# A helical minibinder on the sulfur carrier subunit of molybdopterin synthase

The surface to be covered is a stretch of β-strands, with adjoining loops and a bit of helix, on the bacterial molybdopterin synthase sulfur carrier subunit. The binder is a 66-residue miniprotein with three helices.

Target sequence: MAHVTITAALARYTNGKTQFEYPNVATIKQLIRAFSEEFPEIKPHLEEGAAYAIDGQLFQESLLEPIQPDSEVHILPQLAGG

Starting binder: SKQRRLLKKLLQYAADIAKKNPKAAVELADELAWLSEVVDGKRKYSRKELAKRMSKIFRIIAKYDQ

Structure prediction before any mutation:
Amino acid sequence: MAHVTITAALARYTNGKTQFEYPNVATIKQLIRAFSEEFPEIKPHLEEGAAYAIDGQLFQESLLEPIQPDSEVHILPQLAGG
Amino acid sequence: SKQRRLLKKLLQYAADIAKKNPKAAVELADELAWLSEVVDGKRKYSRKELAKRMSKIFRIIAKYDQ
Repeated sequence: MAHVTITAALARYTNGKTQFEYPNVATIKQLIRAFSEEFPEIKPHLEEGAAYAIDGQLFQESLLEPIQPDSEVHILPQLAGG
Repeated sequence: SKQRRLLKKLLQYAADIAKKNPKAAVELADELAWLSEVVDGKRKYSRKELAKRMSKIFRIIAKYDQ
């Protein structure tokens, strides 16, 4: 089970729910697919711009990153600035 | 590095939340100070320490980013 937490900014598309568990997701792309099947309105926000923290390592614009069976995944809206 | 750029963006995102919410500012204070030093290259850290710090930052963000 991948353990997923999203920020409140994304929770508007999930009726306020911020914590999720998805079985059998091995990449960020697979996670997006599973998440979007449950919450279709979140899909464009996950596919473009979102940042993913997988076990404390950040990825942006990189959807083939592997996810381990019990990874902790955090999804944030696009990280701006620099 | 790519990780430093992303950590810098996370720092800005969390700092903006702290500006808007005093309770978030209190809870984030130590974590933002730590992250700022890391981003500036003033602090060594392990992957394990980074993961622990980021998990705490994300939990606070999830709590107050509304």

All structures here, and the effect of every substitution, are computed rather than measured. Each round alters the incumbent, the best design so far, and its substitutions carry forward only if the variant takes over.

## Helix 3 and the target's strands

Round 1 makes L50Q in helix 3. The starting binder cannot be placed reliably on the target, so the leucine has no contacts to assign. According to the structural model, the substitution increases binding, and the variant becomes the incumbent. The glutamine only grazes target G56 and Q57, too little contact to explain the gain.

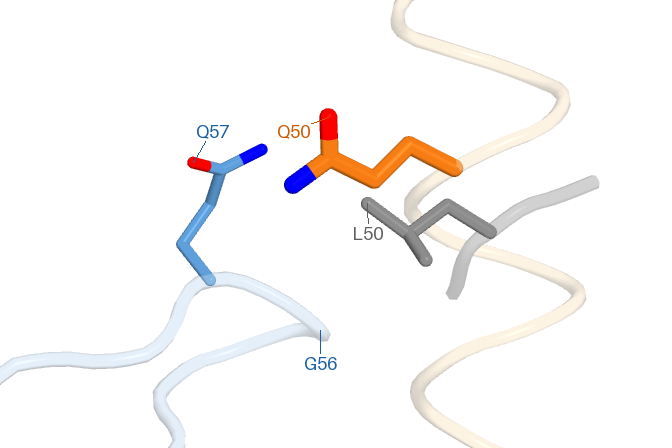
L50Q beside target G56 and Q57, with the old side chain gray, the new one orange and target residues blue. The close-ups each come from a single predicted structure, whose polar contacts are dashed; the discussion ignores those that don't recur across predictions.

Round 2 combines R47K and F58D. Binder R47 has no stable partner, while F58 lies against target A53, G56, L58, H74 and L76. Following the pair, predicted binding is reduced, and the binder's placement becomes uncertain. Putting a carboxylate on a largely nonpolar patch is the likely cost, though the two substitutions are not separated.

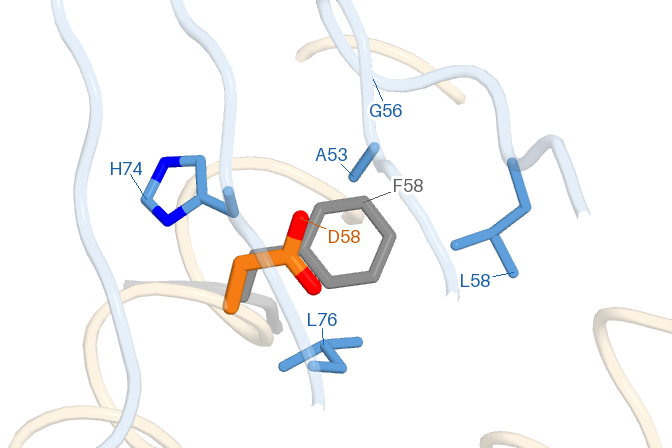
F58D with target A53, G56, L58, H74 and L76.

## Around target L58 and E72

Round 3 makes L6Y and Y13L in helix 1, where L6 rests on target L58 and Q60, and Y13 on target P77 and L79. Were the binder to take on both, the expected result would be a large loss of binding. No dependable pose remains. The larger residue at 6 may crowd its site while the smaller one at 13 leaves a gap, but either could be responsible.

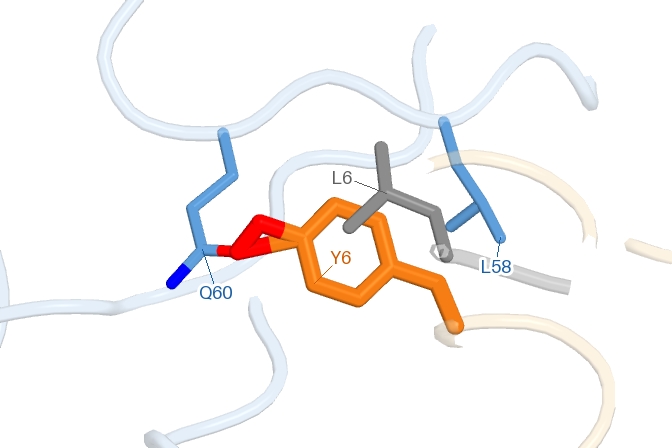
L6Y beside target L58 and Q60.

Round 4 tries R59M, replacing a helix 3 arginine that forms a salt bridge with target E72. In the model, this leaves binding essentially unaffected, and the incumbent stays. The methionine leans on target H74 instead, which may make up for the lost charge pair.

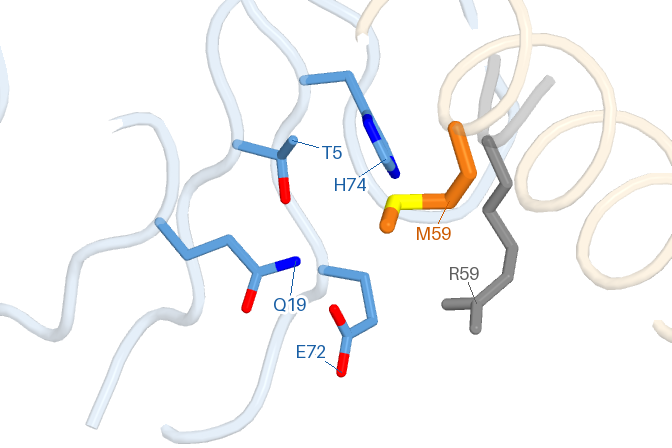
R59M with target T5, Q19, E72 and H74.

Round 5 makes L6Q alone, at the leucine touching target L58 and Q60. After this substitution, computed binding is weaker, with no settled pose. Glutamine is close to leucine in size, so its polar amide is probably a poor partner for the target's leucine.

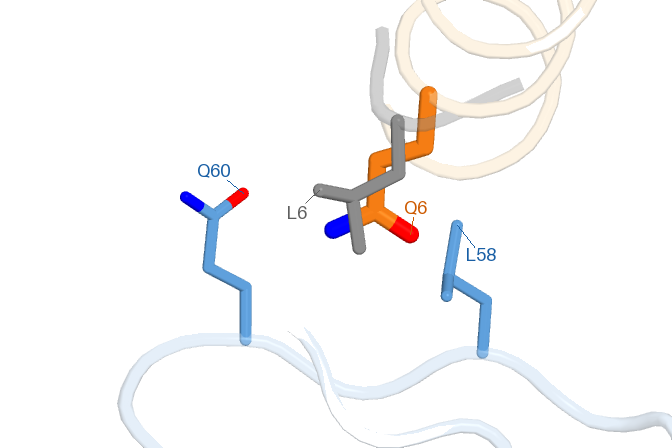
L6Q beside target L58 and Q60.

Round 6 tries L6H at the same contact. Were the binder to adopt it, predicted binding would fall. Again the complex is poorly defined. Taken with glutamine and tyrosine, histidine suggests that this site prefers an aliphatic side chain to one bearing polar groups.

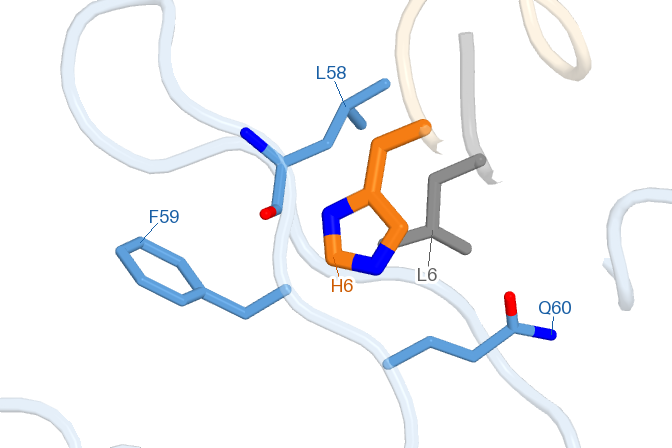
L6H with target L58, F59 and Q60.

Round 7 pairs L7I in helix 1 with S55N in helix 3. Binder L7 makes no lasting contact, and S55 hydrogen-bonds to target E72. According to the model, the pair greatly increases binding, and both enter the incumbent. I7 stays off the target, while N55 hydrogen-bonds to the backbone of target G56 and rests against E72. Binder D65 loses its packing on target T7. An amide reaching the relatively fixed main chain is a plausible source of the gain, but I7 could contribute through the binder's own fold.

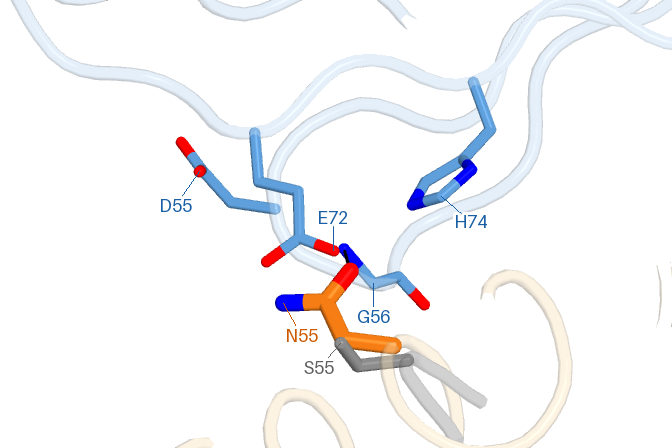
S55N with target D55, G56, E72 and H74.

## Helix 1 and the target's C-terminal tail

Round 8 makes K2R, at a lysine with no regular target partner. Following the swap, modelled binding is about the same, so the lysine stays. Arginine keeps the charge and likewise finds nothing to hold.

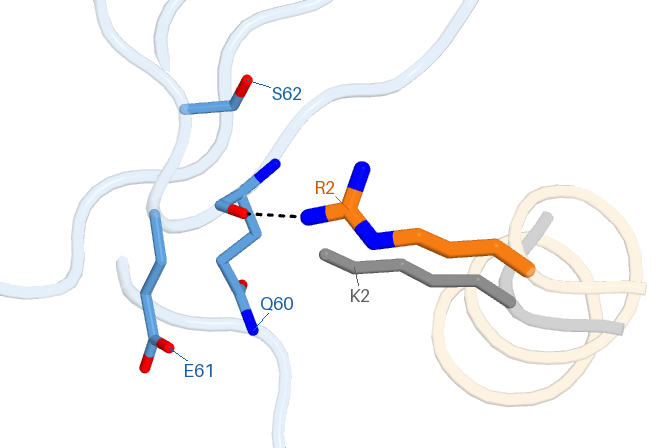
K2R with target Q60, E61 and S62.

Round 9 combines K9W and R59Y. Binder K9 lies along target L79 and G81 in the tail, and R59 pairs with target E72. Taking on both would bring a large predicted loss of binding. W9 keeps L79 but not G81, while Y59 hydrogen-bonds to target E72 and touches H74. Binder L6, N55 and I61 also lose their packing on target Q60, E72 and L76, respectively. The added bulk may shift both helices, though neither ring can be blamed alone.

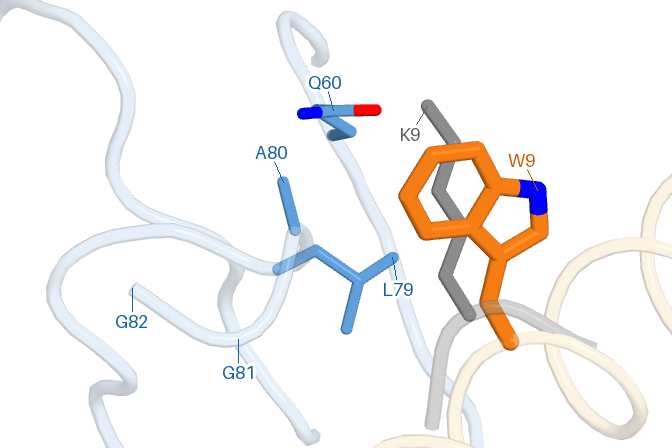
K9W with target Q60, L79, A80, G81 and G82.

## Target G56 and the outlying loops

Round 10 makes N55F, replacing the asparagine that bonds to the backbone of target G56 and touches E72. The model has this sharply decreasing binding, and no longer places the binder with confidence. A phenyl ring cannot make that hydrogen bond, and is probably too large for a site that accommodates serine and asparagine.

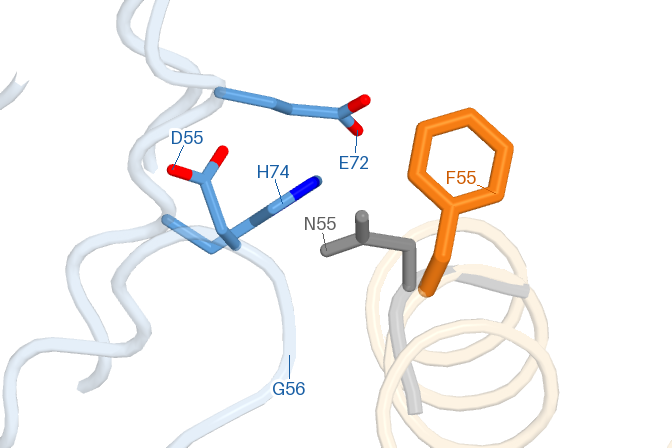
N55F with target D55, G56, E72 and H74.

Round 11 tries K9Y, at the lysine lying on target L79 and G81. With this substitution, predicted binding is reduced. Tyrosine keeps both partners, so the local contacts do not explain the drop, although binder I61 loosens from target L76. A flexible, positive side chain may suit the nearby C-terminus of the target better than either aromatic does.

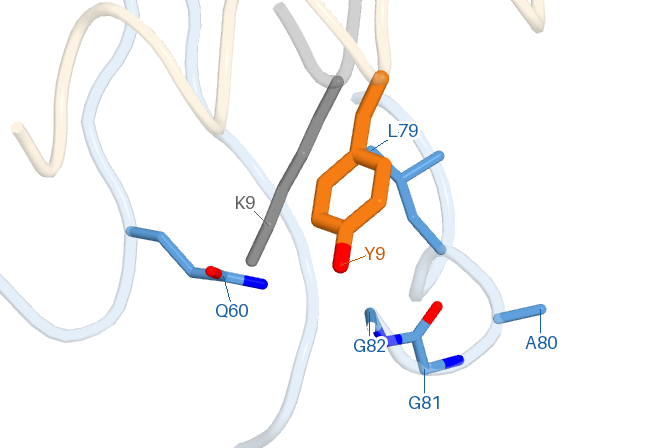
K9Y with target Q60, L79, A80, G81 and G82.

Round 12 makes D65V in the binder's terminal loop, where the aspartate just brushes target T7 and A8. Were the binder to take it on, the computed result would be a loss of binding. Valine brushes the same residues. Binder Q50 gains a hydrogen bond to the backbone of target G56, while binder F58 loses its packing on that glycine and I61 its packing on target L76. The effect may be indirect, through the seating of helix 3.

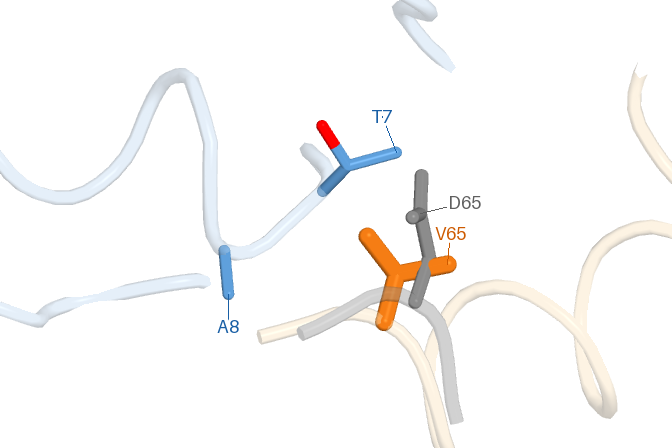
D65V beside target T7 and A8.

Round 13 combines N55H and D65M, changing both the amide bonded to target G56 and the light contact with target T7 and A8. According to the model, the pair decreases binding severely, leaving no reliable pose. Histidine may crowd position 55 as phenylalanine seems to, but losing D65 is also unfavorable in round 12, so both may contribute.

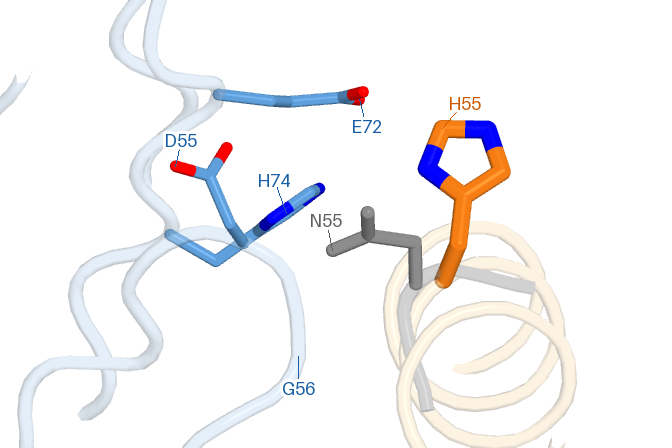
N55H with target D55, G56, E72 and H74.

## The patch at target A53, H74 and L76

Round 14 makes F58L, at the binder phenylalanine covering target A53, G56, L58, H74 and L76. Following the substitution, predicted binding is enhanced, and this becomes the incumbent. The new leucine keeps target A53, H74 and L76. Binder Q3 now settles against target Q57 and L58, while binder I61 eases off target L76. A smaller side chain that is still nonpolar, unlike the earlier aspartate, may satisfy the patch while letting helix 1 approach.

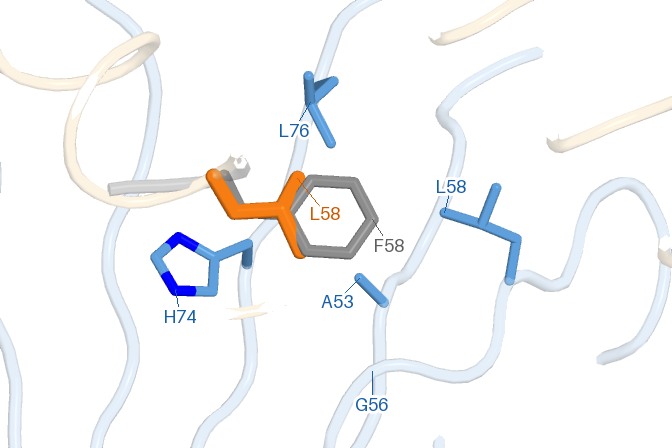
F58L with target A53, G56, L58, H74 and L76.

## The start of helix 1

Round 15 tries K2R on this new incumbent, whose lysine still has no consistent contact. Adopting it would bring no appreciable change in predicted binding, and it is not kept. The arginine remains unengaged, and binder K8 loses a contact with target G82 at no evident cost.

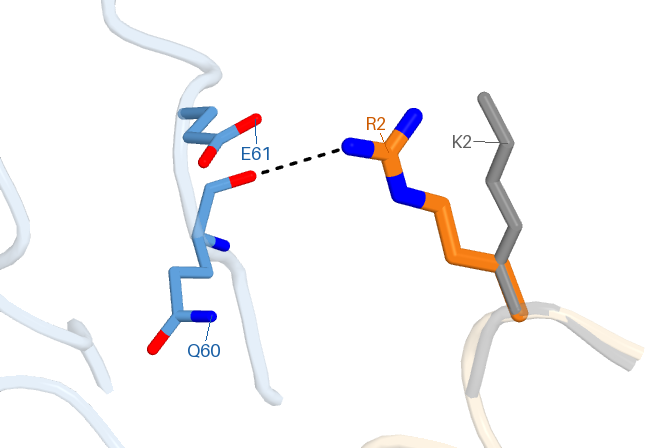
K2R with target Q60 and E61.

Round 16 makes Q3W. The glutamine lies against target Q57 and L58 and hydrogen-bonds to the backbone of the latter. In the model, the substitution decreases binding. Tryptophan finds no stable contact, and binder K8 again leaves target G82. The indole apparently cannot reproduce the fit of a slender amide against the strand.

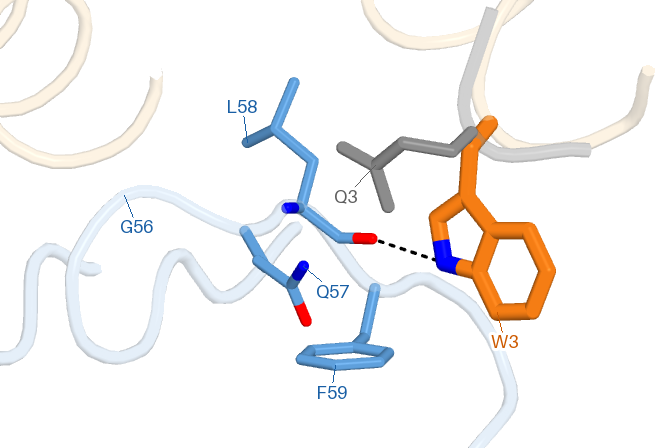
Q3W with target G56, Q57, L58 and F59.

## Along helix 3 and over to helix 2

Round 17 makes I61K, at an isoleucine that only skims target L76. After this change, computed binding is greatly reduced, and the pose becomes uncertain. So light a contact hardly accounts for that. Lysine may bring charge too near the nonpolar patch, or disturb packing among the binder's helices.

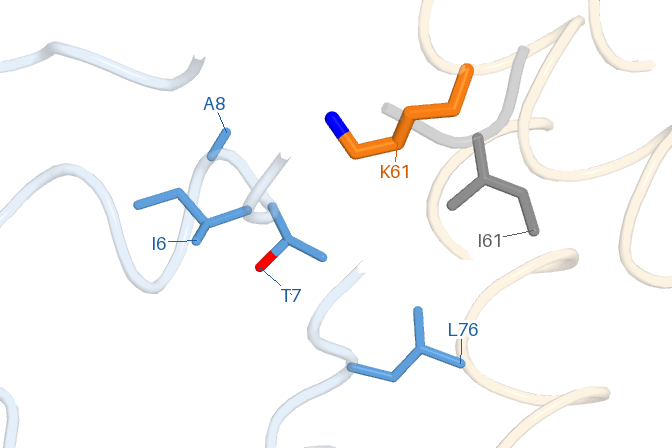
I61K with target I6, T7, A8 and L76.

Round 18 tries R59F at the salt bridge to target E72. Were the binder to take it on, predicted binding would hardly change, so arginine stays. The ring lies on target E72 and H74. The hydrogen bond to the backbone of target G56 passes from binder N55 to Q50, binder D65 gains packing on target T7, and binder L6 loses target Q60. As with methionine, packing seems able to replace the charge pair.

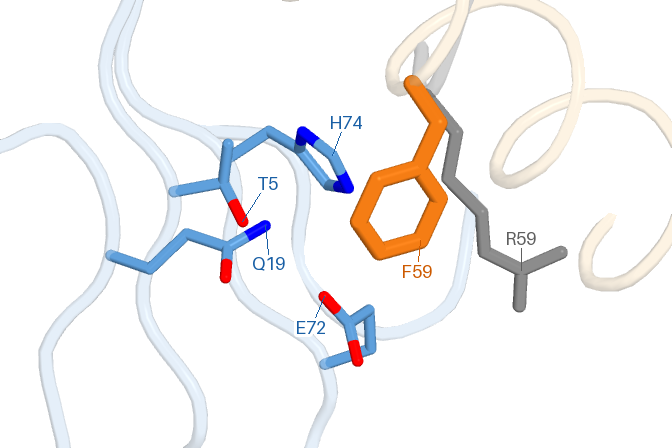
R59F with target T5, Q19, E72 and H74.

Round 19 combines K23E in helix 2 with Q50L, which restores the starting leucine. Binder K23 has no steady partner on the target, and Q50 grazes target G56 and Q57. According to the model, the pair increases binding, and both are kept. Neither new residue holds a target contact, so the interface offers no explanation, and its one other change is that binder K8 loses target G82. Neither substitution can take sole credit, but the glutamine from round 1 is evidently dispensable in this background.

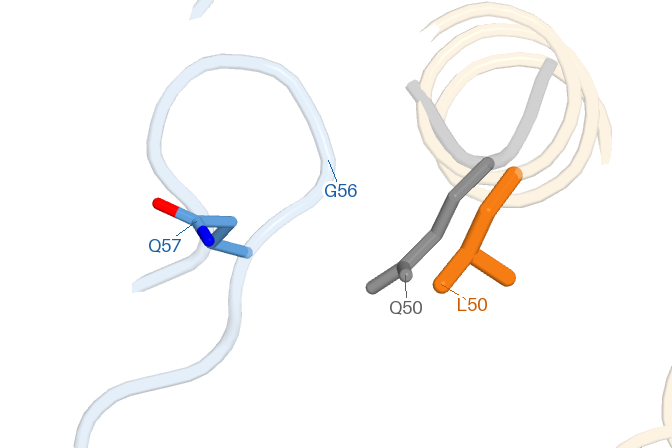
Q50L beside target G56 and Q57.

## The whole interface

The best design comes from round 19. It differs from the start by L7I, K23E, S55N and F58L, has a confidently modelled interface, and is predicted to bind far better.

Final binder: SKQRRLIKKLLQYAADIAKKNPEAAVELADELAWLSEVVDGKRKYSRKELAKRMNKILRIIAKYDQ

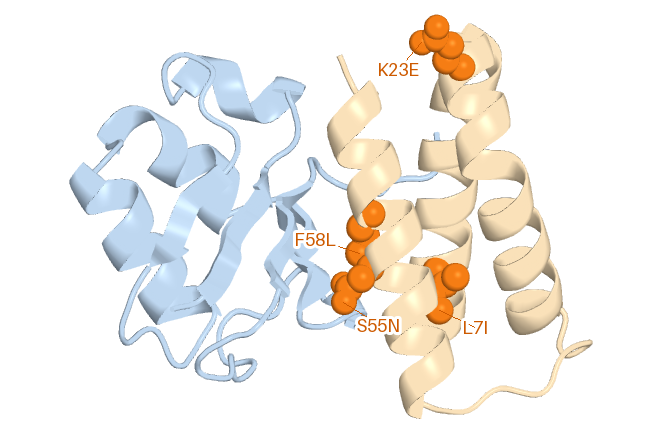
The final complex, with the target pale blue, the binder pale orange and side chains that differ from the start as orange spheres.

The predictions favor a nonpolar face built from helices 1 and 3. Binder L6, L10 and M54 gather around target L58, and binder Y13 covers target L76, P77 and L79, although L10 and M54 are never varied and Y13 never alone. At binder position 58, facing target A53, H74 and L76, leucine is preferred to phenylalanine despite touching less of the target.

Around that face, they favor amides that reach the target's main chain, with binder Q3 bonding to target L58 and binder N55 to target G56. They also favor keeping binder K9 by the tail, I61 near target L76 and D65 by target T7. Binder position 59 accepts arginine, methionine or phenylalanine, and position 2 takes lysine or arginine.

On the binder, the predictions argue against polar groups at 6, charge at 61 and probably at 58, rings at 3, 9 and 55, and valine at 65.